The starting design is a 68-residue minibinder that lays two helices against a mostly helical patch of its target, a speckle-type POZ protein-like sequence from orb-weaver spiders (Araneidae), possibly a single domain of that protein. All structures and outcomes here are computed predictions, and none is a lab measurement.

Target: MKSTRTRAKNDVIGSRRSEPIILSDFLPQFYQGRVCKYAARSPVFAAMFKNPMKECRENKVYIVDVYLCILQIMLTYMYTGKMSNLTVFTASELLYVADKYQLQDLKRVCCYFLEDNISLGNVLKILVLGDLHCEDLKSSAIDYICNKCTKFSVLAAREEWETLRKERPELAMDILTSVVISRDEK

Starting design: MERDLSDVSRRELIELLKEARELVEIAEVLEENDDGDDEEDAEIAEELRDKAFDRLDDRLNSLDDDDD

Here is the predicted structure of the unmutated complex.
Amino acid sequence: MKSTRTRAKNDVIGSRRSEPIILSDFLPQFYQGRVCKYAARSPVFAAMFKNPMKECRENKVYIVDVYLCILQIMLTYMYTGKMSNLTVFTASELLYVADKYQLQDLKRVCCYFLEDNISLGNVLKILVLGDLHCEDLKSSAIDYICNKCTKFSVLAAREEWETLRKERPELAMDILTSVVISRDEK
Amino acid sequence: MERDLSDVSRRELIELLKEARELVEIAEVLEENDDGDDEEDAEIAEELRDKAFDRLDDRLNSLDDDDD
């Protein structure tokens, strides 16, 4: 009897940044005539399968930096148009994937969900996601900070604010500009 | 006849914002023009950003406390 190890738990939680994911592992669901469906929804995948490159000849596409469970949700959406109930975590990870593979419909779904679920605890993370991936989401997060937070001091006390100032000073300055303008109008 | 304390606070915040943007820009110039081994310029750039944000954060925090 082969023993299971802690490494197997890491694979279940997600193959993130260390292991490429080969789409042929999902082949029964996607290869036999479903390649056209998800290829049509993603220009990135369409280009990979039209080019007589390594991916086309080996029926393998290497995907890195994505949790396996997120990739499975993405592929299920691409095939069926259906998706399980989103959370802030899964919508955030799916937004990254949808932007990377140019899945505009999935990107819109994730952005709308995140906009509807902004809270004090997640607003800075959502703001960064918006700055990177979705301008409407960025605007919604800034609006939340300016008009729906109770006090700036609560936001400023968060460790994420100090990290933002250090790693993304121009974005932090944009926030402060919006907060100052908002106070001027009150 | 009520004084317009919001105008004074607004002008102060706008001036702090202008100063902060200037300091952040100087910090960026220090980091861009001095590639490689200039640890001192990176430390100065970080200090400038910290000063810019600390002044703004402190003033905004104090306005939250003085909401009377």

Binder helix 1 runs along target residues E170, M173, T177, V180 and D184. Helix 2 covers target F152, W161, L176 and V179 and forms salt bridges with R165 and R183. Throughout, residues numbered 150 and above belong to the target, and those up to 68 belong to the binder. Each variant is compared with the parent, meaning the best design at that point.

## Variant 1: L56Q

The L56Q variant is predicted to bind the target far worse. In the parent, L56 on helix 2 rests against target L176, whereas with glutamine the binder has no reliable placement. A polar amide is probably a poor partner for that hydrophobic side chain. L56 stays.

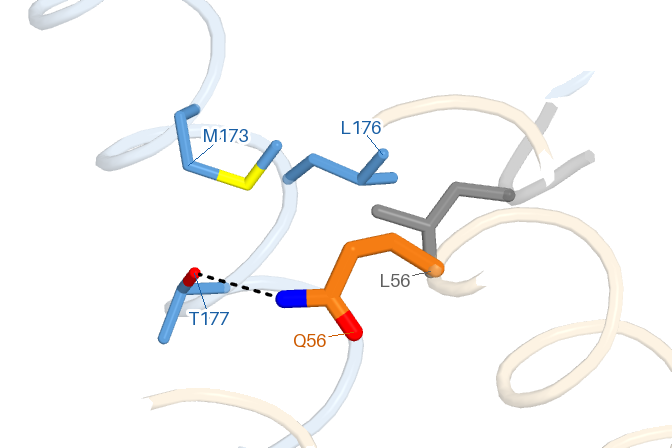
L56Q near target M173, L176 and T177, with the old side chain in gray, the new one in orange and target residues in blue. Dashes in these pictures mark polar contacts in a single prediction; the text follows the consensus of the predictions, so the two can differ.

## Variant 2: I14V

As modelled, I14V is a non-event for binding. Isoleucine at this helix 1 position only grazes target V180, and valine does the same. Trimming a methyl group from so marginal a contact seems to cost little, and the parent is unchanged.

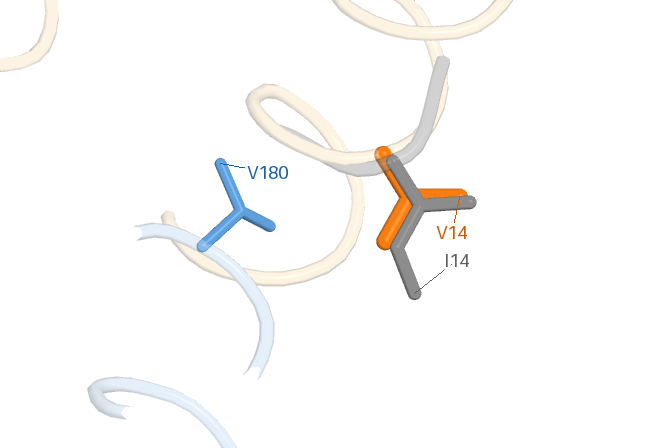
I14V beside target V180.

## Variant 3: D64V

Against the target, D64V makes for a far worse predicted binder. D64, late in helix 2, lies against target K151, hydrogen-bonds to the backbone of F152 and S153, and forms a salt bridge with R183. Valine's side chain can supply neither the charge nor the hydrogen bonds, which likely explains why no dependable pose emerges. The mutation is dropped.

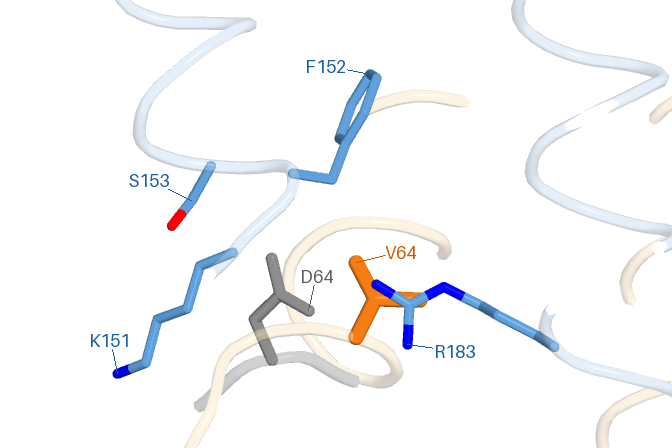
D64V overlaid on the parent's pose, with target K151, F152, S153 and R183.

## Variant 4: R21L

The R21L variant is expected to bind about as well as the parent. R21 on helix 1 touches target M173 and hydrogen-bonds to T177. Leucine keeps the M173 contact and loses the hydrogen bond, while D64 picks up one to S153. The bond to T177 therefore looks dispensable, but with no gain from the swap, R21 stays.

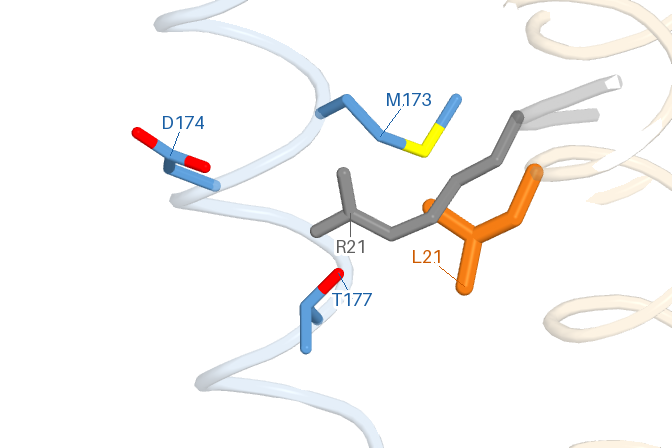
R21L with target M173, D174 and T177.

## Variant 5: E28D and D64Y

Taken together, E28D and D64Y are a large predicted loss for binding. E28 on helix 1 sits against the like-charged target E170, and aspartate shortens it without removing the charge. Tyrosine puts a bulky neutral ring where D64 meets R183 and the target backbone. The variant has no credible pose. D64V makes position 64 the likelier cause, but the two effects cannot be separated, and neither mutation is kept.

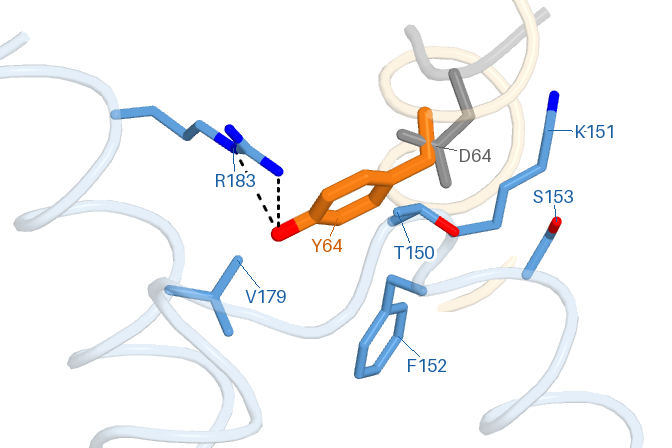
D64Y with target T150, K151, F152, S153, V179 and R183.

## Variant 6: A20F

Against the target, A20F makes for a much poorer binder in the prediction. A20 on helix 1 sits directly against target M173, and with phenylalanine the binder finds no settled position. Aromatic rings often pair well with methionine, so the likely problem is lack of room. A20 stays.

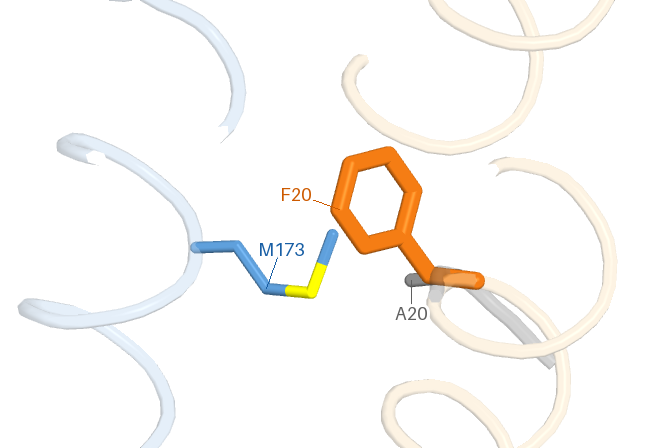
A20F next to target M173.

## Variant 7: D64I

The D64I variant is predicted to bind worse. Like valine, isoleucine is branched and nonpolar, with no way to replace the aspartate's bonds to target R183, F152 and S153, and the pose is again uncertain. The contacts do not explain why the drop is smaller than with valine. The parent keeps D64.

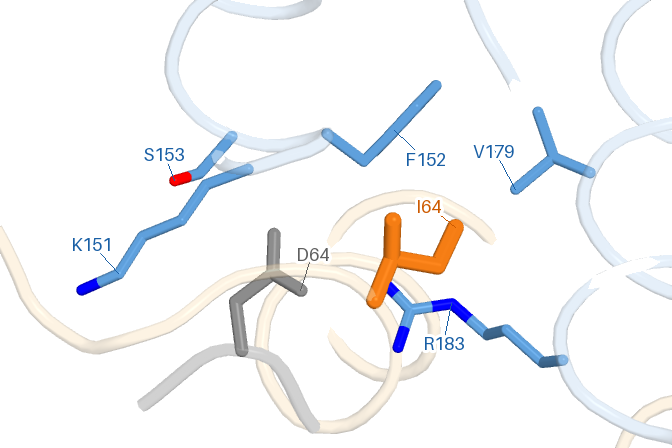
D64I overlaid on the parent's pose, with target K151, F152, S153, V179 and R183.

## Variant 8: L56R

In the model, L56R is a heavy loss for binding. A long, positively charged side chain replaces the leucine that meets target L176, and no trustworthy complex results. Together with L56Q, this suggests that the position needs a nonpolar residue. The mutation is discarded.

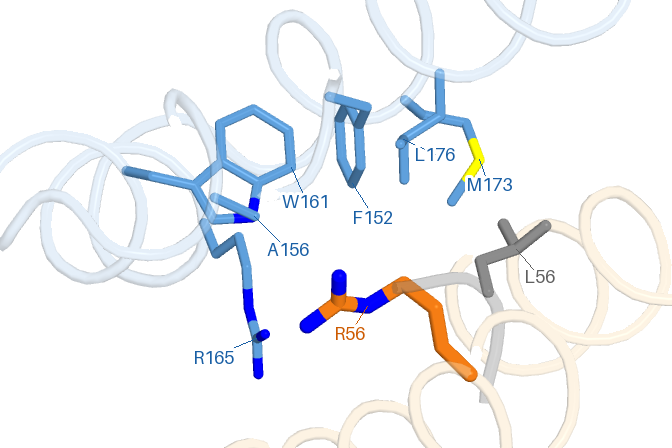
L56R overlaid on the parent's pose, with target F152, A156, W161, R165, M173 and L176.

## Variant 9: L17G

Against the target, L17G makes for a far weaker predicted binder. L17 on helix 1 leans on target T177, and the glycine variant cannot be placed with any certainty. Glycine removes the side chain and also tends to destabilize helices, so either effect may be responsible. L17 stays.

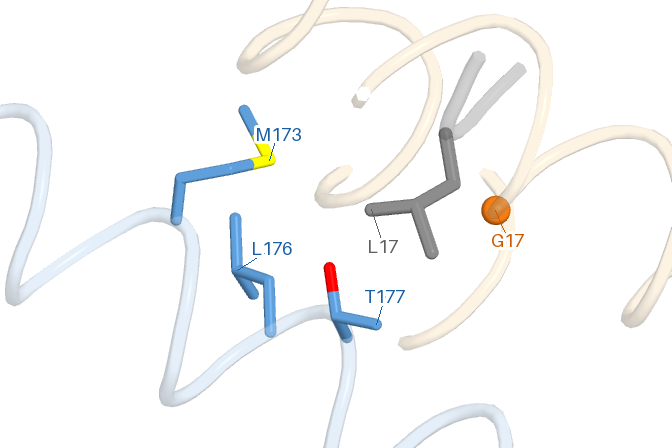
L17G with target M173, L176 and T177.

## Variant 10: I14Y

The I14Y variant is predicted to bind the target better. Where isoleucine only brushes target V180, tyrosine packs against it and hydrogen-bonds to D184. Binder L17 also gains a contact with L176. Since shortening this residue made no difference, the benefit plausibly comes from reach, with a ring for the nonpolar surface and a hydroxyl for the acid beyond. This variant becomes the parent.

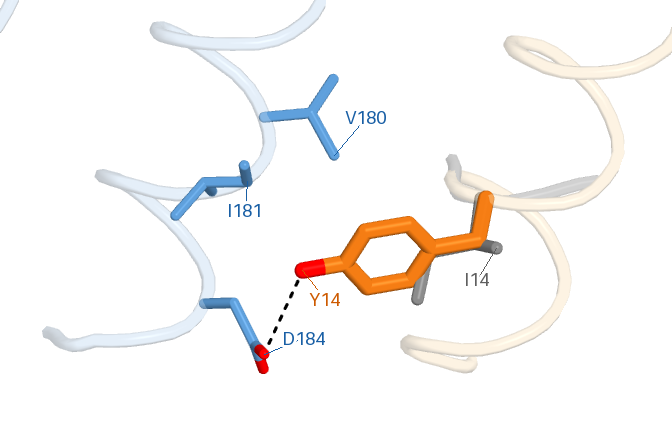
I14Y with target V180, I181 and D184.

## Variant 11: A20E

As computed, A20E is a major loss for binding. Glutamate brings extra length and a charge to the spot where alanine meets target M173, and the pose becomes unreliable. Both an aromatic and an acidic replacement fare badly here, which points to size as the shared problem. The mutation is not kept.

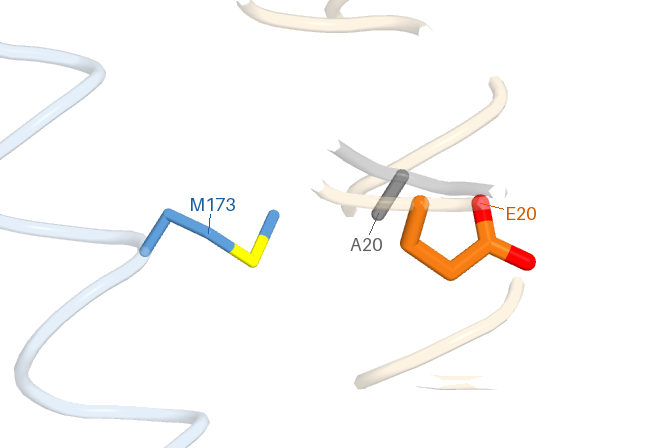
A20E next to target M173.

## Variant 12: F53L

Against the target, F53L makes for a better predicted binder. F53 on helix 2 touches target R165, P169, A172, M173 and L176, of which leucine retains only R165. Elsewhere, binder V24 gains a contact with E170 and D57 packs against R165, while D50 trades its salt bridge with R165 for a backbone hydrogen bond. The smaller side chain may let its neighbors settle more comfortably, although the contacts alone do not establish this. F53L joins I14Y in the parent.

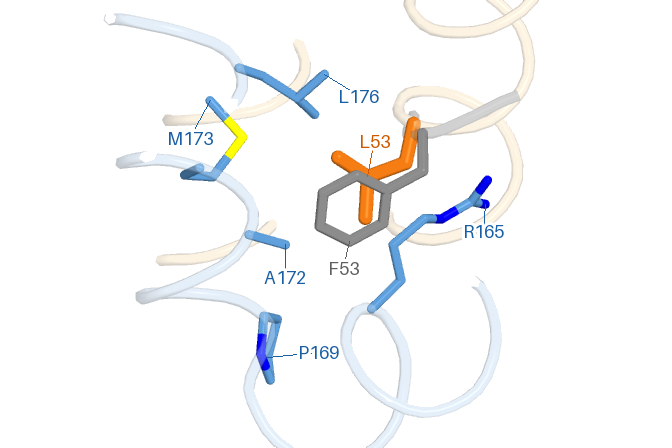
F53L with target R165, P169, A172, M173 and L176.

## Variant 13: V24Y

The V24Y variant is expected to bind far worse. Tyrosine keeps the contacts that V24 on helix 1 makes with target P169, E170 and M173, and adds a hydrogen bond to the E170 backbone. Farther along the helix, however, R10 loses its packing and salt bridge with D184, and Y14 comes off V180. New contacts appear from L13 to D184, L17 to I181 and L53 to A172. The pattern suggests that the large ring shifts helix 1 into a poorer position. V24 stays.

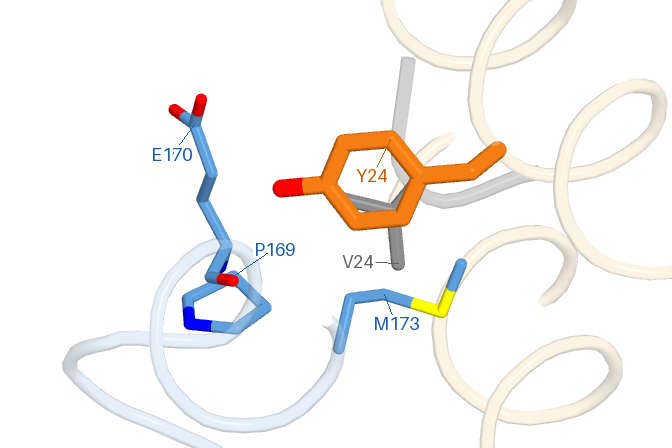
V24Y with target P169, E170 and M173.

## Variant 14: D64S

In the prediction, D64S is a severe loss for binding. Serine can form hydrogen bonds, but it is shorter than aspartate and cannot make the salt bridge with target R183. No convincing pose is found. Every replacement tried at this position removes the carboxylate, so that group is probably what matters. D64 is retained.

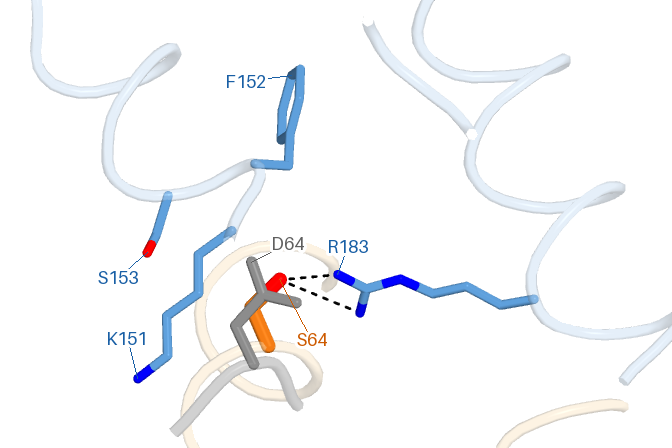
D64S with target K151, F152, S153 and R183.

## Variant 15: D57E

Against the target, D57E makes for a stronger binder as modelled. Glutamate preserves this helix 2 residue's packing on target W161 and R165, its hydrogen bond to W161 and its salt bridge with R165. It also reaches L176 and no longer sits close to the like-charged E162, so the extra methylene may position the acid better.

The end of the helix rearranges too. The L63 backbone hydrogen-bonds to R183 and D65 pairs with K151, while D64 loses its K151 contact and its bonds to the F152 and S153 backbone. D57E is carried forward.

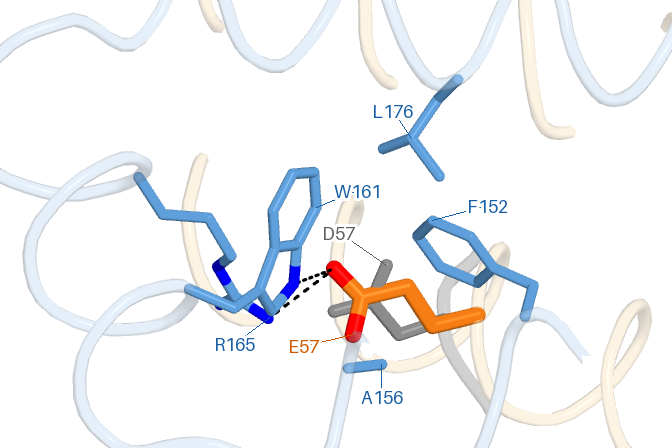
D57E with target F152, A156, W161, R165 and L176.

## Variant 16: R10I and D67L

The variant with R10I and D67L is predicted to bind better. On helix 1, I10 gives up the arginine's salt bridge with target D184 but still packs there and also touches R183. At the end of helix 2, L67 loses the aspartate's salt bridge with R183 and has no lasting target contact.

Binder E57 moves from L176 to F152 and is near E162 again, and D64 regains K151. L17 loses a contact with M173, and L63 its backbone bond to R183. These changes offer no clear explanation for the gain, and neither mutation can be credited alone. Both are kept.

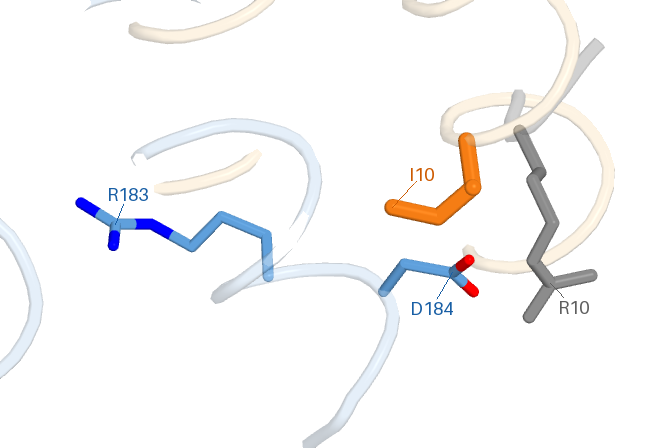
R10I with target R183 and D184.

## The final design

The best design overall carries R10I, I14Y, F53L, D57E and D67L. It is predicted to bind far better than the starting design, and its interface is modelled with confidence.

Final design: MERDLSDVSIRELYELLKEARELVEIAEVLEENDDGDDEEDAEIAEELRDKALDRLEDRLNSLDDDLD

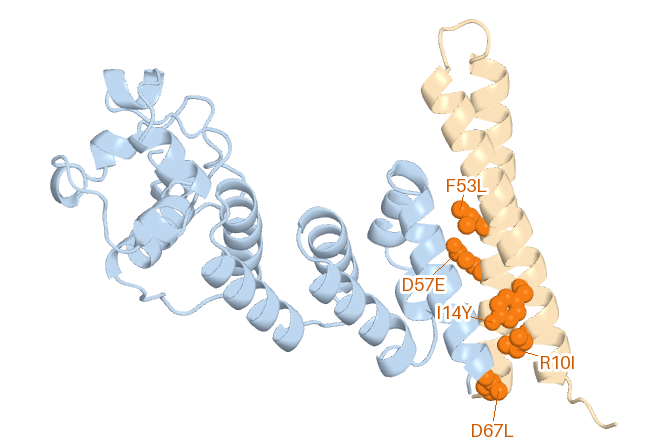
The whole final complex, with the target in pale blue, the binder in pale orange and the side chains that differ from the start as orange spheres.

## What this target wants

The predictions favor a nonpolar center with closely fitted side chains. Binder L17 covers target L176, T177 and V180, and L56 also meets L176. Position 20 suits a small alanine against M173, valine is preferred to tyrosine at 24, and leucine to phenylalanine at 53. Added bulk pays at position 14, where tyrosine spans V180 and D184.

Around that center, the predictions favor well-placed acids: glutamate at 57 for target W161 and R165, and aspartate at 64 for R183 and the nearby F152 backbone. Other polar contacts appear more negotiable. Position 21 tolerates leucine, and the salt bridges from 10 and 67 can be given up when isoleucine and leucine are introduced together.

The changes to avoid, on this computed evidence, are polar or charged residues at 56, glycine at 17, larger side chains at 20 or 24, and removal of the carboxylate at 64.